# Minibinder swaps on a helical face of Vps28

The site on vacuolar protein sorting-associated protein 28 (Vps28) from Mucoromycota posed a problem of mixed chemistry. Its helices present nonpolar side chains such as I142, V146, L147 and L232 close to charged ones such as K132, K140, E144 and D154. A binder has to cover the first group while accommodating the second.

Target sequence: MESPTKHTHVPRYAPNYYDNTAKNINLDEEVRLFSNNKERDKYDNMADLFAIIVLMEHLEKAFIRDSITAEEYTPQCANLIAKYKTTMNFLSDSVNNLETFMDDYKLSCPAAVNRFKIGVPATYEHAVGDNKQDVGKSAKYIAESVLHFITLMDTLRLNRYAVDELHPILADLIQSLNNVPGLPGDFEGRSKVRQWLITLNSMKASDEITEEQARQMLFEMEQSHTEFYRLLSGDQKGINVE

Starting 72-residue minibinder: EDEDEDEDEEELEEILEEVMEAVEQQGIPLDRHPERFQAAAEMVLIQFPKGSKEYRRLKKLIKKTLRKIRSQ

A model of the two together, with the target as the first chain:
């Protein structure tokens, strides 16, 4: 890290007698020696690794302290795990051991180390555990959510708009979504379902939503189902998949 | 001989049993609505990395199960 100070005639500790004055150019330019470019990429990747470890430590602590929700935590944690794996792969010739790297740079990030060792977000540990029941539980709630989405959308497509038909499906959907491990806290489909439940709760069971409300609900549920697919597939950058 | 392979296959079969149970618990007849099982199972499938042996095995198992359901 270079000091950004102005030149105020503060003496440098070493003279620039090895400076190539014939070029008189910035050594940061990339047309230099091959080994210099490779060392620059290595240094950049090591700086990335350092940042990834520190960010993960802070993220884990925030989740433990309930400063962020599971929905906020999970996609960020998964993203950092993916970046860690990519960065370690680039550094495979230079960094063989995370613990040695941390000792060299005086990092003390035990929560981050544990998370990277486990390889999945804390919200997924039961779903990805060695226990068959934990894996089946994750699959059950994912399946329930998909089935509720489809039932709700099909009900709307059949022009069945009665509150006593829609409300149970919406209630079951939000319950199953709340049980899906690793679903981000800001998953907009959850808030849309909640908003419709609030609306339907203000109506009588035999009331029907309007055709305009039904079209809006169907549009929002189709969008939410598509986003649910994207989030579960690990596509976390908000790429439009339509 | 590889106990890991046999255990992996059994675990994948139990995953699909959970999907089928979810379909049945919602009152959806599988023989009339195999597409509901397919949609749910494919959503579970995408949890596995696309290059993994688990993904390939589960995808094949989903296809096998669908053929069995549709032949009824």
């Amino acid at each position: 890290m270079e000091s950004p100070t102005k030149h105020t005639h503060v003496p440098r500790y070493a003279p620039n007698y090895y400076d190539n004055t014939a070029k008189n150019i910035n050594l940061d330019e990339e047309v230099r020696l091959f080994s210099n470019n490779k060392e620059r990429d290595k240094y950049d990747n090591m700086a990335d690794l350092f940042a990834i470890i520190v960010l993960m430590e802070h993220l884990e602590k925030a989740f433990i302290r309930d400063s962020i929700t599971a929905e906020e935590y999970t996609p960020q944690c998964a993203n950092l795990i993916a970046k860690y794996k990519t960065t370690m792969n680039f550094l495979s010739d230079s960094v063989n051991n995370l613990e040695t790297f941390m000792d060299d740079y005086k990092l003390s990030c035990p929560a981050a180390v544990n998370r990277f060792k486990i390889g999945v977000p804390a919200t997924y540990e039961h779903a990805v555990g060695d226990n068959k029941q934990d894996v089946g539980k994750s699959a059950k709630y994912i399946a329930e959510s998909v089935l509720h989405f489809i039932t709700l959308m099909d009900t709307l497509r059949l022009n069945r708009y009665a509150v006593d038909e829609l409300h149970p499906i919406l209630a079951d959907l939000i319950q199953s979504l709340n049980n899906v491990p690793g679903l981000p806290g800001d998953f907009e489909g959850r808030s849309k379902v909640r908003q419709w439940l609030i609306t339907l709760n203000s109506m009588k069971a035999s009331d029907e939503i309007t055709e305009e409300q039904a079209r809006q609900m169907l549009f929002e549920m189709e969008q939410s189902h598509t986003e649910f697919y994207r989030l579960l597939s690990g596509d976390q950058k908000g790429i439009n998949v339509e | 001989e590889d106990e890991d392979e046999d255990e992996d296959e059994e675990e994948l079969e139990e995953i699909l049993e959970e999907v089928m149970e979810a379909v049945e618990q919602q009152g959806i007849p599988l023989d009339r609505h195999p597409e509901r099982f397919q949609a749910a199972a494919e959503m579970v499938l995408i949890q596995f990395p696309k290059g993994s042996k688990e993904y390939r095995r589960l995808k094949k198992l989903i296809k096998k199960t669908l053929r069995k359901i549709r032949s009824q």

Every structure described here was computed, and every gain, loss or tie is an estimate with no measurement behind it. Each step was made on the current lead, initially the starting design, and compared with it. Residues numbered above 72 belong to the target, and all others named here belong to the binder.

## Helix 1 and the polar rim

Step 1 was I15->F + Q26->H, which was predicted to impair engagement with the target severely. Both positions lie on helix 1. I15 had rested against V135, and the phenylalanine also reached G136 and A139. H26 kept the glutamine's hydrogen bond to H148 but not the one to the E144 backbone. Elsewhere, E11 left K132, E18 left G136, and R36 lost its hydrogen bond to T151. The rigid rings may have seated the helix less well, though neither swap could be blamed alone.

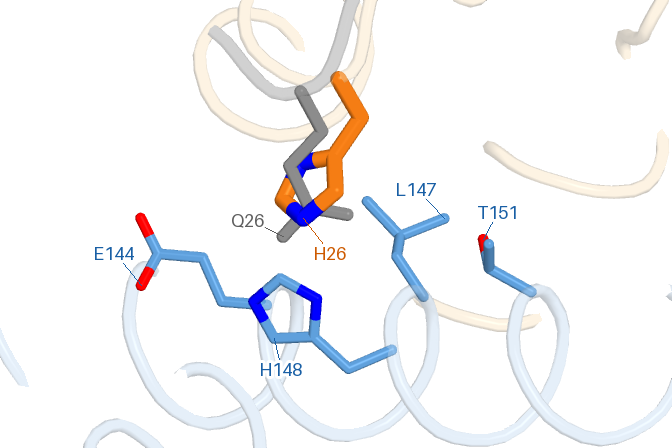
Q26->H beside target E144, L147, H148 and T151, with the old side chain in gray, the new one in orange and target residues in blue. Dashes in these pictures mark polar contacts in a single prediction; the text counts only contacts that most of the models share.

Carrying R36->N in step 2, the binder formed a weaker modelled interaction than the current lead. From helix 2, the arginine had lain against I150, donated a hydrogen bond to T151 and formed a salt bridge with D154. The short, neutral asparagine only grazed L147 and I150. A new contact between A40 and V146 apparently could not replace the arginine's reach and charge.

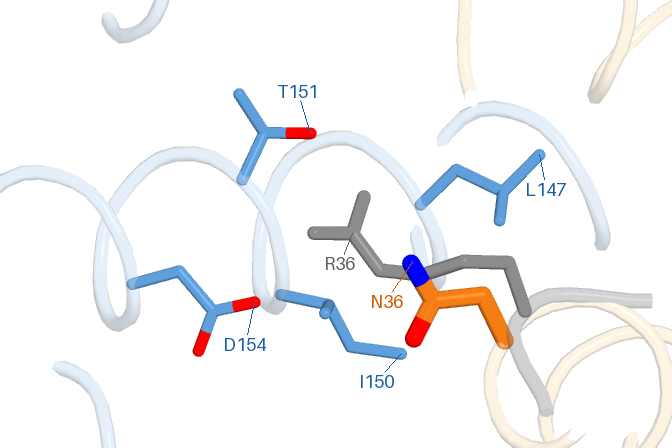
R36->N with target L147, I150, T151 and D154.

In step 3, the binder bearing Q26->L was expected to stick about as well as the current lead. Leucine stayed against L147 and H148 but gave up the hydrogen bonds to H148 and the E144 backbone. D8 and E54 gained salt bridges with K132, while E18 left G136. The glutamine's hydrogen bonds therefore seemed dispensable, although the new charge pairs may have masked a cost.

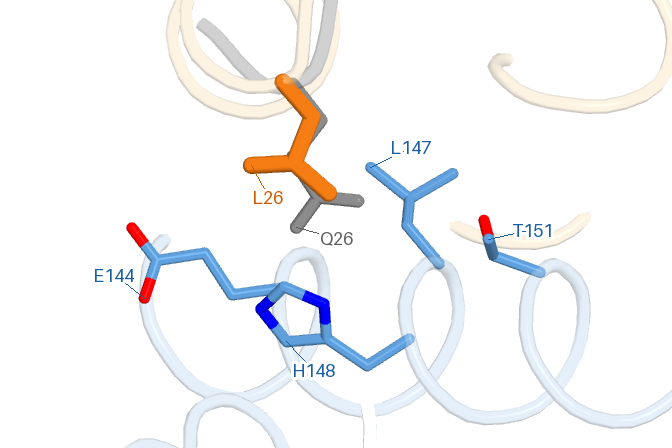
Q26->L with target E144, L147, H148 and T151.

Step 4 tested E10->W, and predicted binding was essentially unchanged. This helix 1 glutamate had only brushed K132, and the tryptophan found no lasting partner, so its large surface added nothing to the interface. The hydrogen bond from R36 to T151 also disappeared, suggesting that it was a minor part of the arginine's contribution.

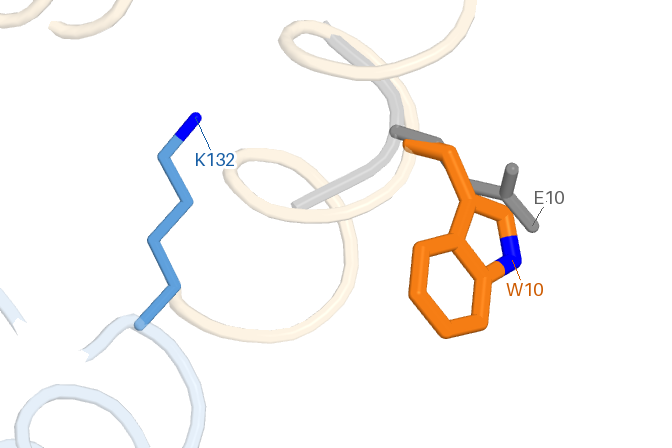
E10->W near target K132.

When the binder took on Q26->K + R36->P in step 5, its computed engagement was impaired. K26 still met L147 and hydrogen-bonded to H148, though not to the E144 backbone. P36 made only glancing contact with L147 and I150, leaving T151 and D154 without their partner. New contacts from D8 to K132 and A40 to V146 came with the loss of E18 against G136. Given step 2, removing the arginine was a plausible cause, and proline can also disturb a helix, but the lysine's share was unresolved.

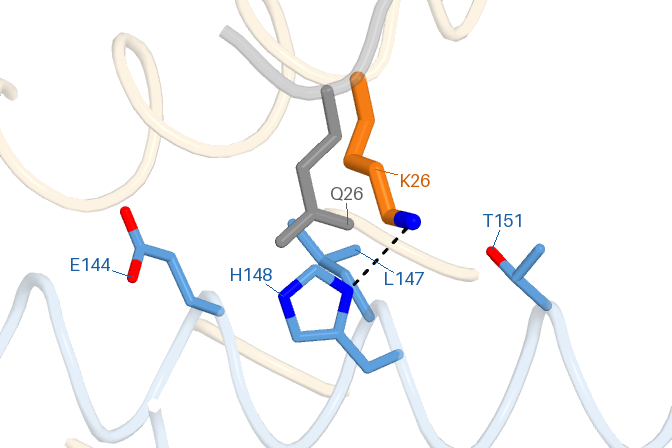
Q26->K with target E144, L147, H148 and T151.

With E11->Q + I15->V in step 6, the predicted interaction roughly matched that of the current lead. Q11 lay against K132 as the glutamate had, despite lacking its charge. The smaller V15 only skimmed V135 and A139, where isoleucine had sat firmly against V135. This stretch of helix 1 appeared to tolerate a looser fit.

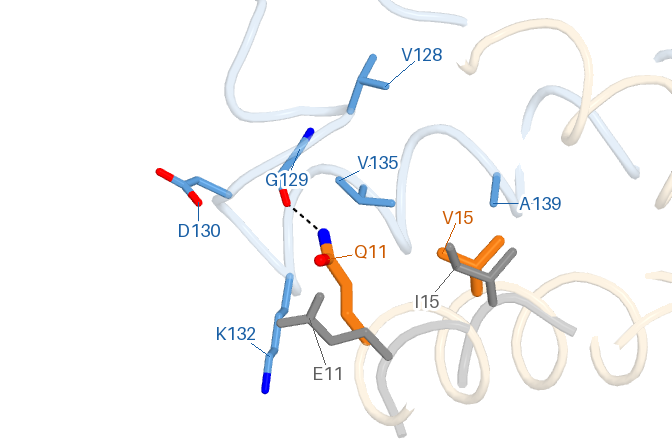
E11->Q + I15->V with target V128, G129, D130, K132, V135 and A139.

The E14->S binder of step 7 was modelled to hold on about as well as the current lead. E14, on helix 1, had been at the margin of K132, and serine made no persistent contact with the target. E11 also came away from K132, another sign that little depended on this edge. The starting design was still the current lead.

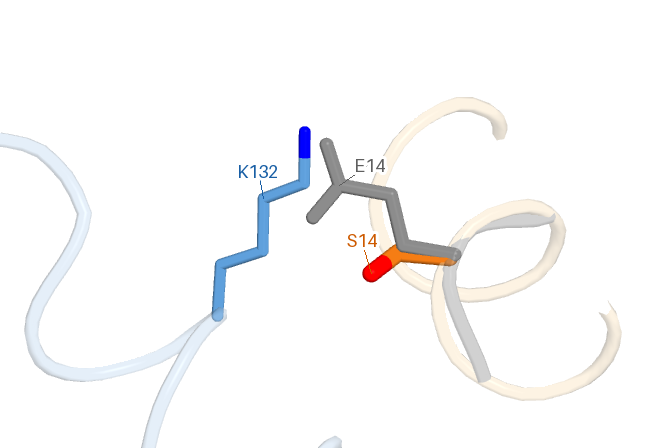
E14->S near target K132, with the old binder laid onto the new pose.

## Helix 2 and its surroundings

Step 8 introduced I46->V, and predicted binding improved. At this helix 2 position, valine met the same Y229, L232 and S233 as isoleucine, while Q47 lost its hydrogen bond to the L232 backbone. The contacts did not explain the gain. One possibility is that a branched side chain shorter by one carbon fitted this patch more comfortably. The variant became the current lead, and V46 was carried forward.

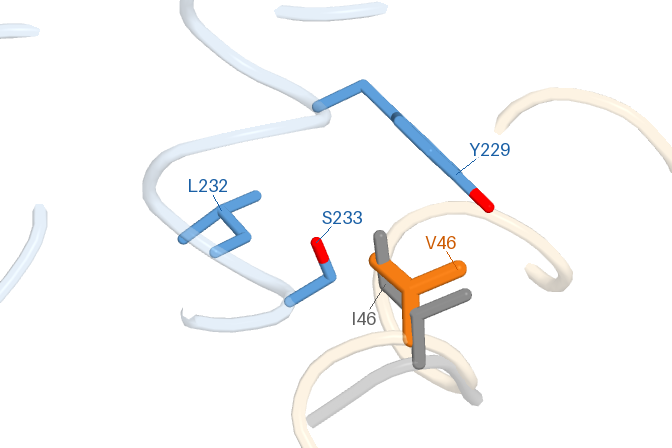
I46->V against target Y229, L232 and S233.

Step 9 made the swap E54->D on helix 3, with engagement predicted to stay about the same. The glutamate had no stable partner on the target, whereas the aspartate formed a salt bridge with K132 as the binder repositioned. E11 also paired with that lysine, and E14 lost the salt bridge it had made there in the current lead. I15 reached G136 as E18 left it, and Q47 met V135. The acidic residues around K132 looked largely interchangeable.

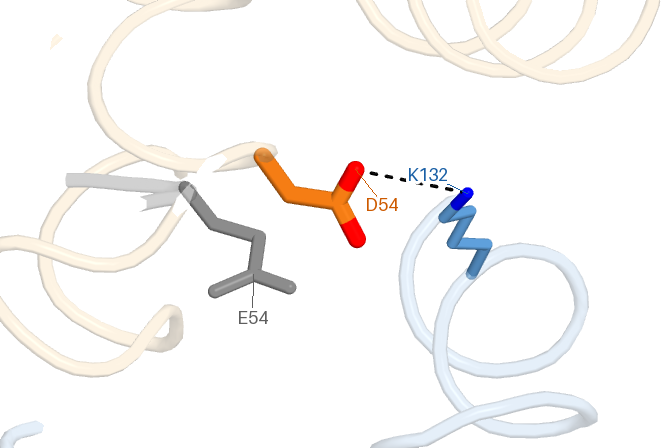
E54->D near target K132.

Carrying V44->Q in step 10, the binder had a computed interaction on a par with the current lead's. Glutamine retained the valine's contacts from helix 2 to A139 and I142 and added a hydrogen bond to the A139 backbone. I15 and E18 also reached A139, but Q47 left I142 and E14 lost its salt bridge. These changes may have cancelled, since a new hydrogen bond must also repay the cost of taking a polar group out of water.

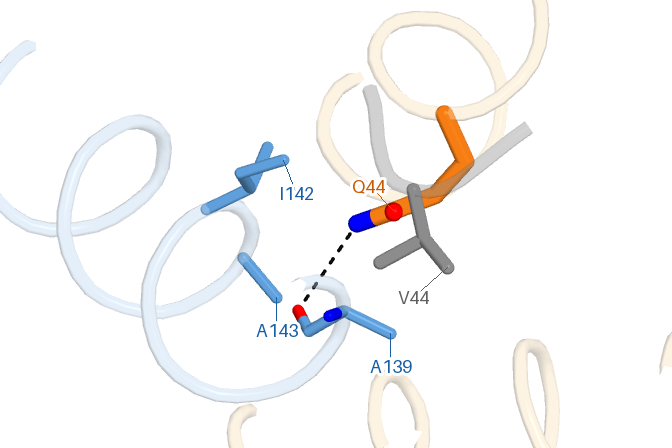
V44->Q with target A139, I142 and A143.

The binder bearing E18->R + M43->L, step 11, was predicted to stick worse than the current lead. On helix 1, R18 hydrogen-bonded to the G136 backbone but lacked the glutamate's contact with K140, whose charge it shared. On helix 2, M43 had nestled among I142, V146, H225, F228, Y229 and L232, and leucine reached all of these except H225.

The binder moved, and V46 came off Y229 and L232 while E14 lost its salt bridge. I15 met G136, A22 met A143, and Q25 hydrogen-bonded to K140. Branched leucine may have fitted the pocket less well than flexible methionine, but the charge reversal at position 18 could also have been responsible.

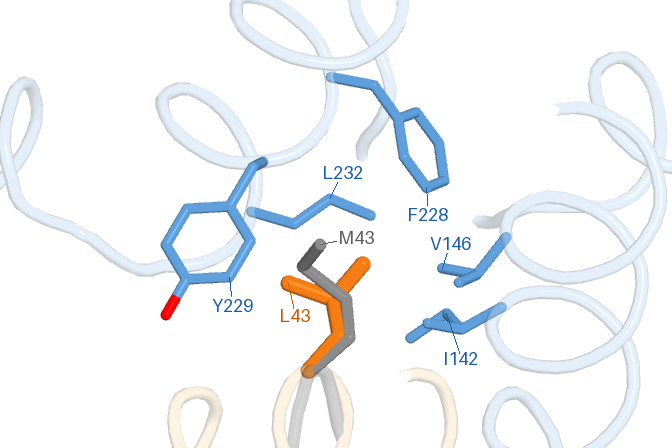
M43->L among target I142, V146, F228, Y229 and L232, with the old binder laid onto the new pose.

## Along the A139 to L147 surface and the loop after helix 2

Step 12 combined V23->Y + Q26->F on helix 1, and predicted binding fell sharply. Y23 lay against L147 as valine had. F26 touched E144, L147 and H148 but could not hydrogen-bond to the histidine. The binder shifted, with A40 trading L147 for V146. Because leucine had dropped the same hydrogen bond without evident harm, crowding by the rings was the likelier explanation, though their separate effects were unknown.

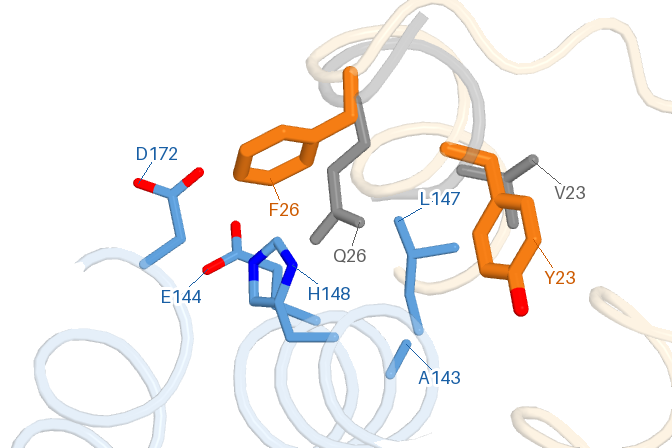
V23->Y + Q26->F with target A143, E144, L147, H148 and D172, the old binder laid onto the new pose.

With V23->N alone in step 13, modelled engagement was impaired. Asparagine still touched L147, but it put a polar amide against a side chain that offers no hydrogen bonds. The binder settled differently: I15 left V135, E18 left G136, A22 met A143, A40 met V146, and E11 replaced E14 at K132. Position 23 seemed to need nonpolar character as well as modest size.

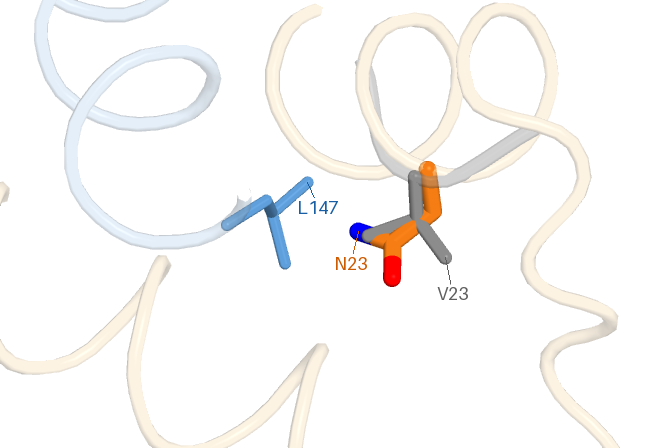
V23->N beside target L147, with the old binder laid onto the new pose.

Carrying V44->Y in step 14, the binder was expected to interact about as strongly as the current lead. Tyrosine kept A139 and I142 and extended to S138. Q47 again lost I142, while R36 gained L147. Together with the glutamine result, this suggested that position 44 had room for larger side chains but drew no net benefit from them.

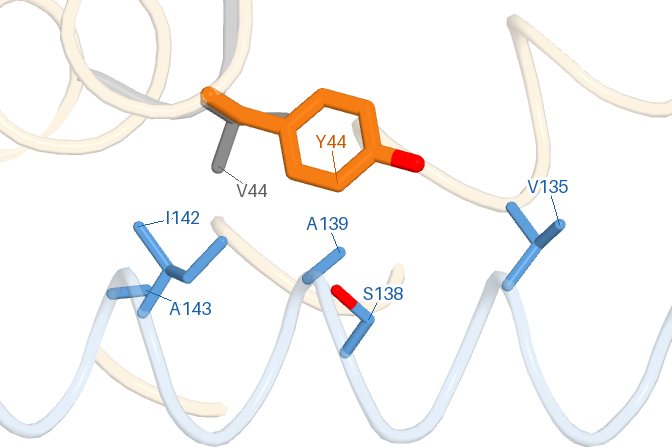
V44->Y with target V135, S138, A139, I142 and A143.

In step 15, the binder bearing P49->M was predicted to stick far worse than the current lead. The proline, in the loop after helix 2, had made no sustained target contact. The variant could not be placed reliably on the target, so no new contacts could be interpreted. Proline restricts the backbone and may have been holding the loop in a shape that positioned the neighboring helices.

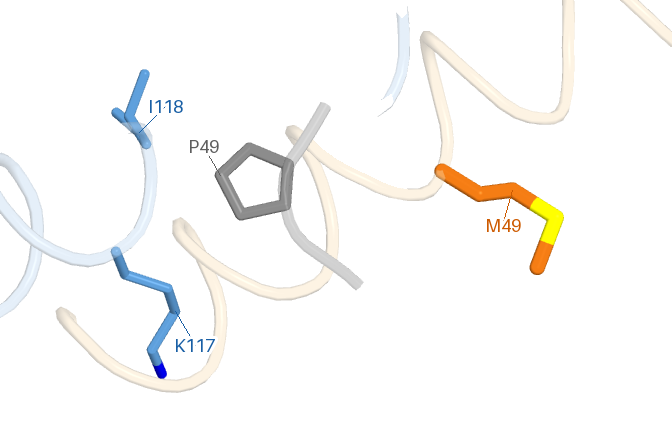
P49->M with target K117 and I118, the variant laid onto the earlier design's pose.

Step 16 tried V19->L, and computed binding was reduced. The helix 1 valine had sat snugly against A143, but leucine, although larger, hardly met it. The salt bridge between E14 and K132 was lost as well. Valine branches close to the backbone, which may have suited the short approach to an alanine better than leucine's longer shape.

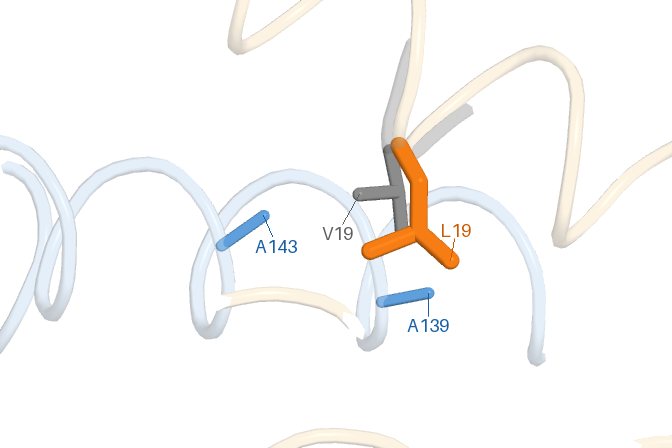
V19->L with target A139 and A143.

When the binder took on E18->I + Q25->E in step 17, its predicted engagement was enhanced. I18 kept the glutamate's contacts with G136 and K140 and added A139, laying hydrocarbon over a shallow patch formed by glycine and alanine. Q25, farther along helix 1, had only brushed K140 and E144, and E25 placed a negative charge near the equally negative E144. That looked unfavorable, making isoleucine the more plausible source of the gain, but neither swap was tested alone. Both were kept.

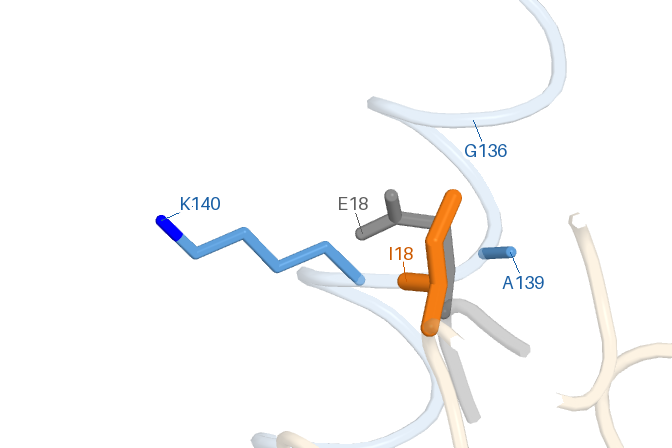
E18->I with target G136, A139 and K140.

## The assembled interface

The best design overall carried E18->I + Q25->E + I46->V. It was predicted to bind better than the starting design, and its interface was modelled with confidence.

Final sequence: EDEDEDEDEEELEEILEIVMEAVEEQGIPLDRHPERFQAAAEMVLVQFPKGSKEYRRLKKLIKKTLRKIRSQ

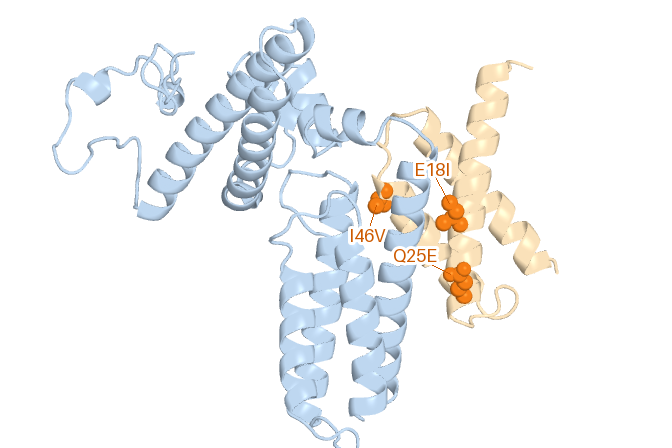
The final complex, with the target in pale blue, the binder in pale orange and side chains that differ from the start as orange spheres.

The predictions favored a closely fitted nonpolar core. On helix 1, that meant compact valines at 19 and 23 against A143 and L147, and probably isoleucine at 18 over G136, A139 and K140. On helix 2, it meant A40 against A143 and L147, M43 in the pocket running from I142 and V146 to F228 and L232, and valine over isoleucine at 46. A40 was never varied, and M43 was changed only alongside another swap.

At the rim, the predictions favored a long, positive side chain at 36 to reach D154, and behind the interface they favored keeping P49. Position 26 accepted glutamine or leucine, position 44 accepted valine, glutamine or tyrosine, and rearranging the acidic residues near K132 made little difference. The changes to avoid were leucine at 19, a polar amide at 23, and loss of R36 or P49. Aromatic rings at 15, 23 and 26 were also suspect, although they were tested only in pairs.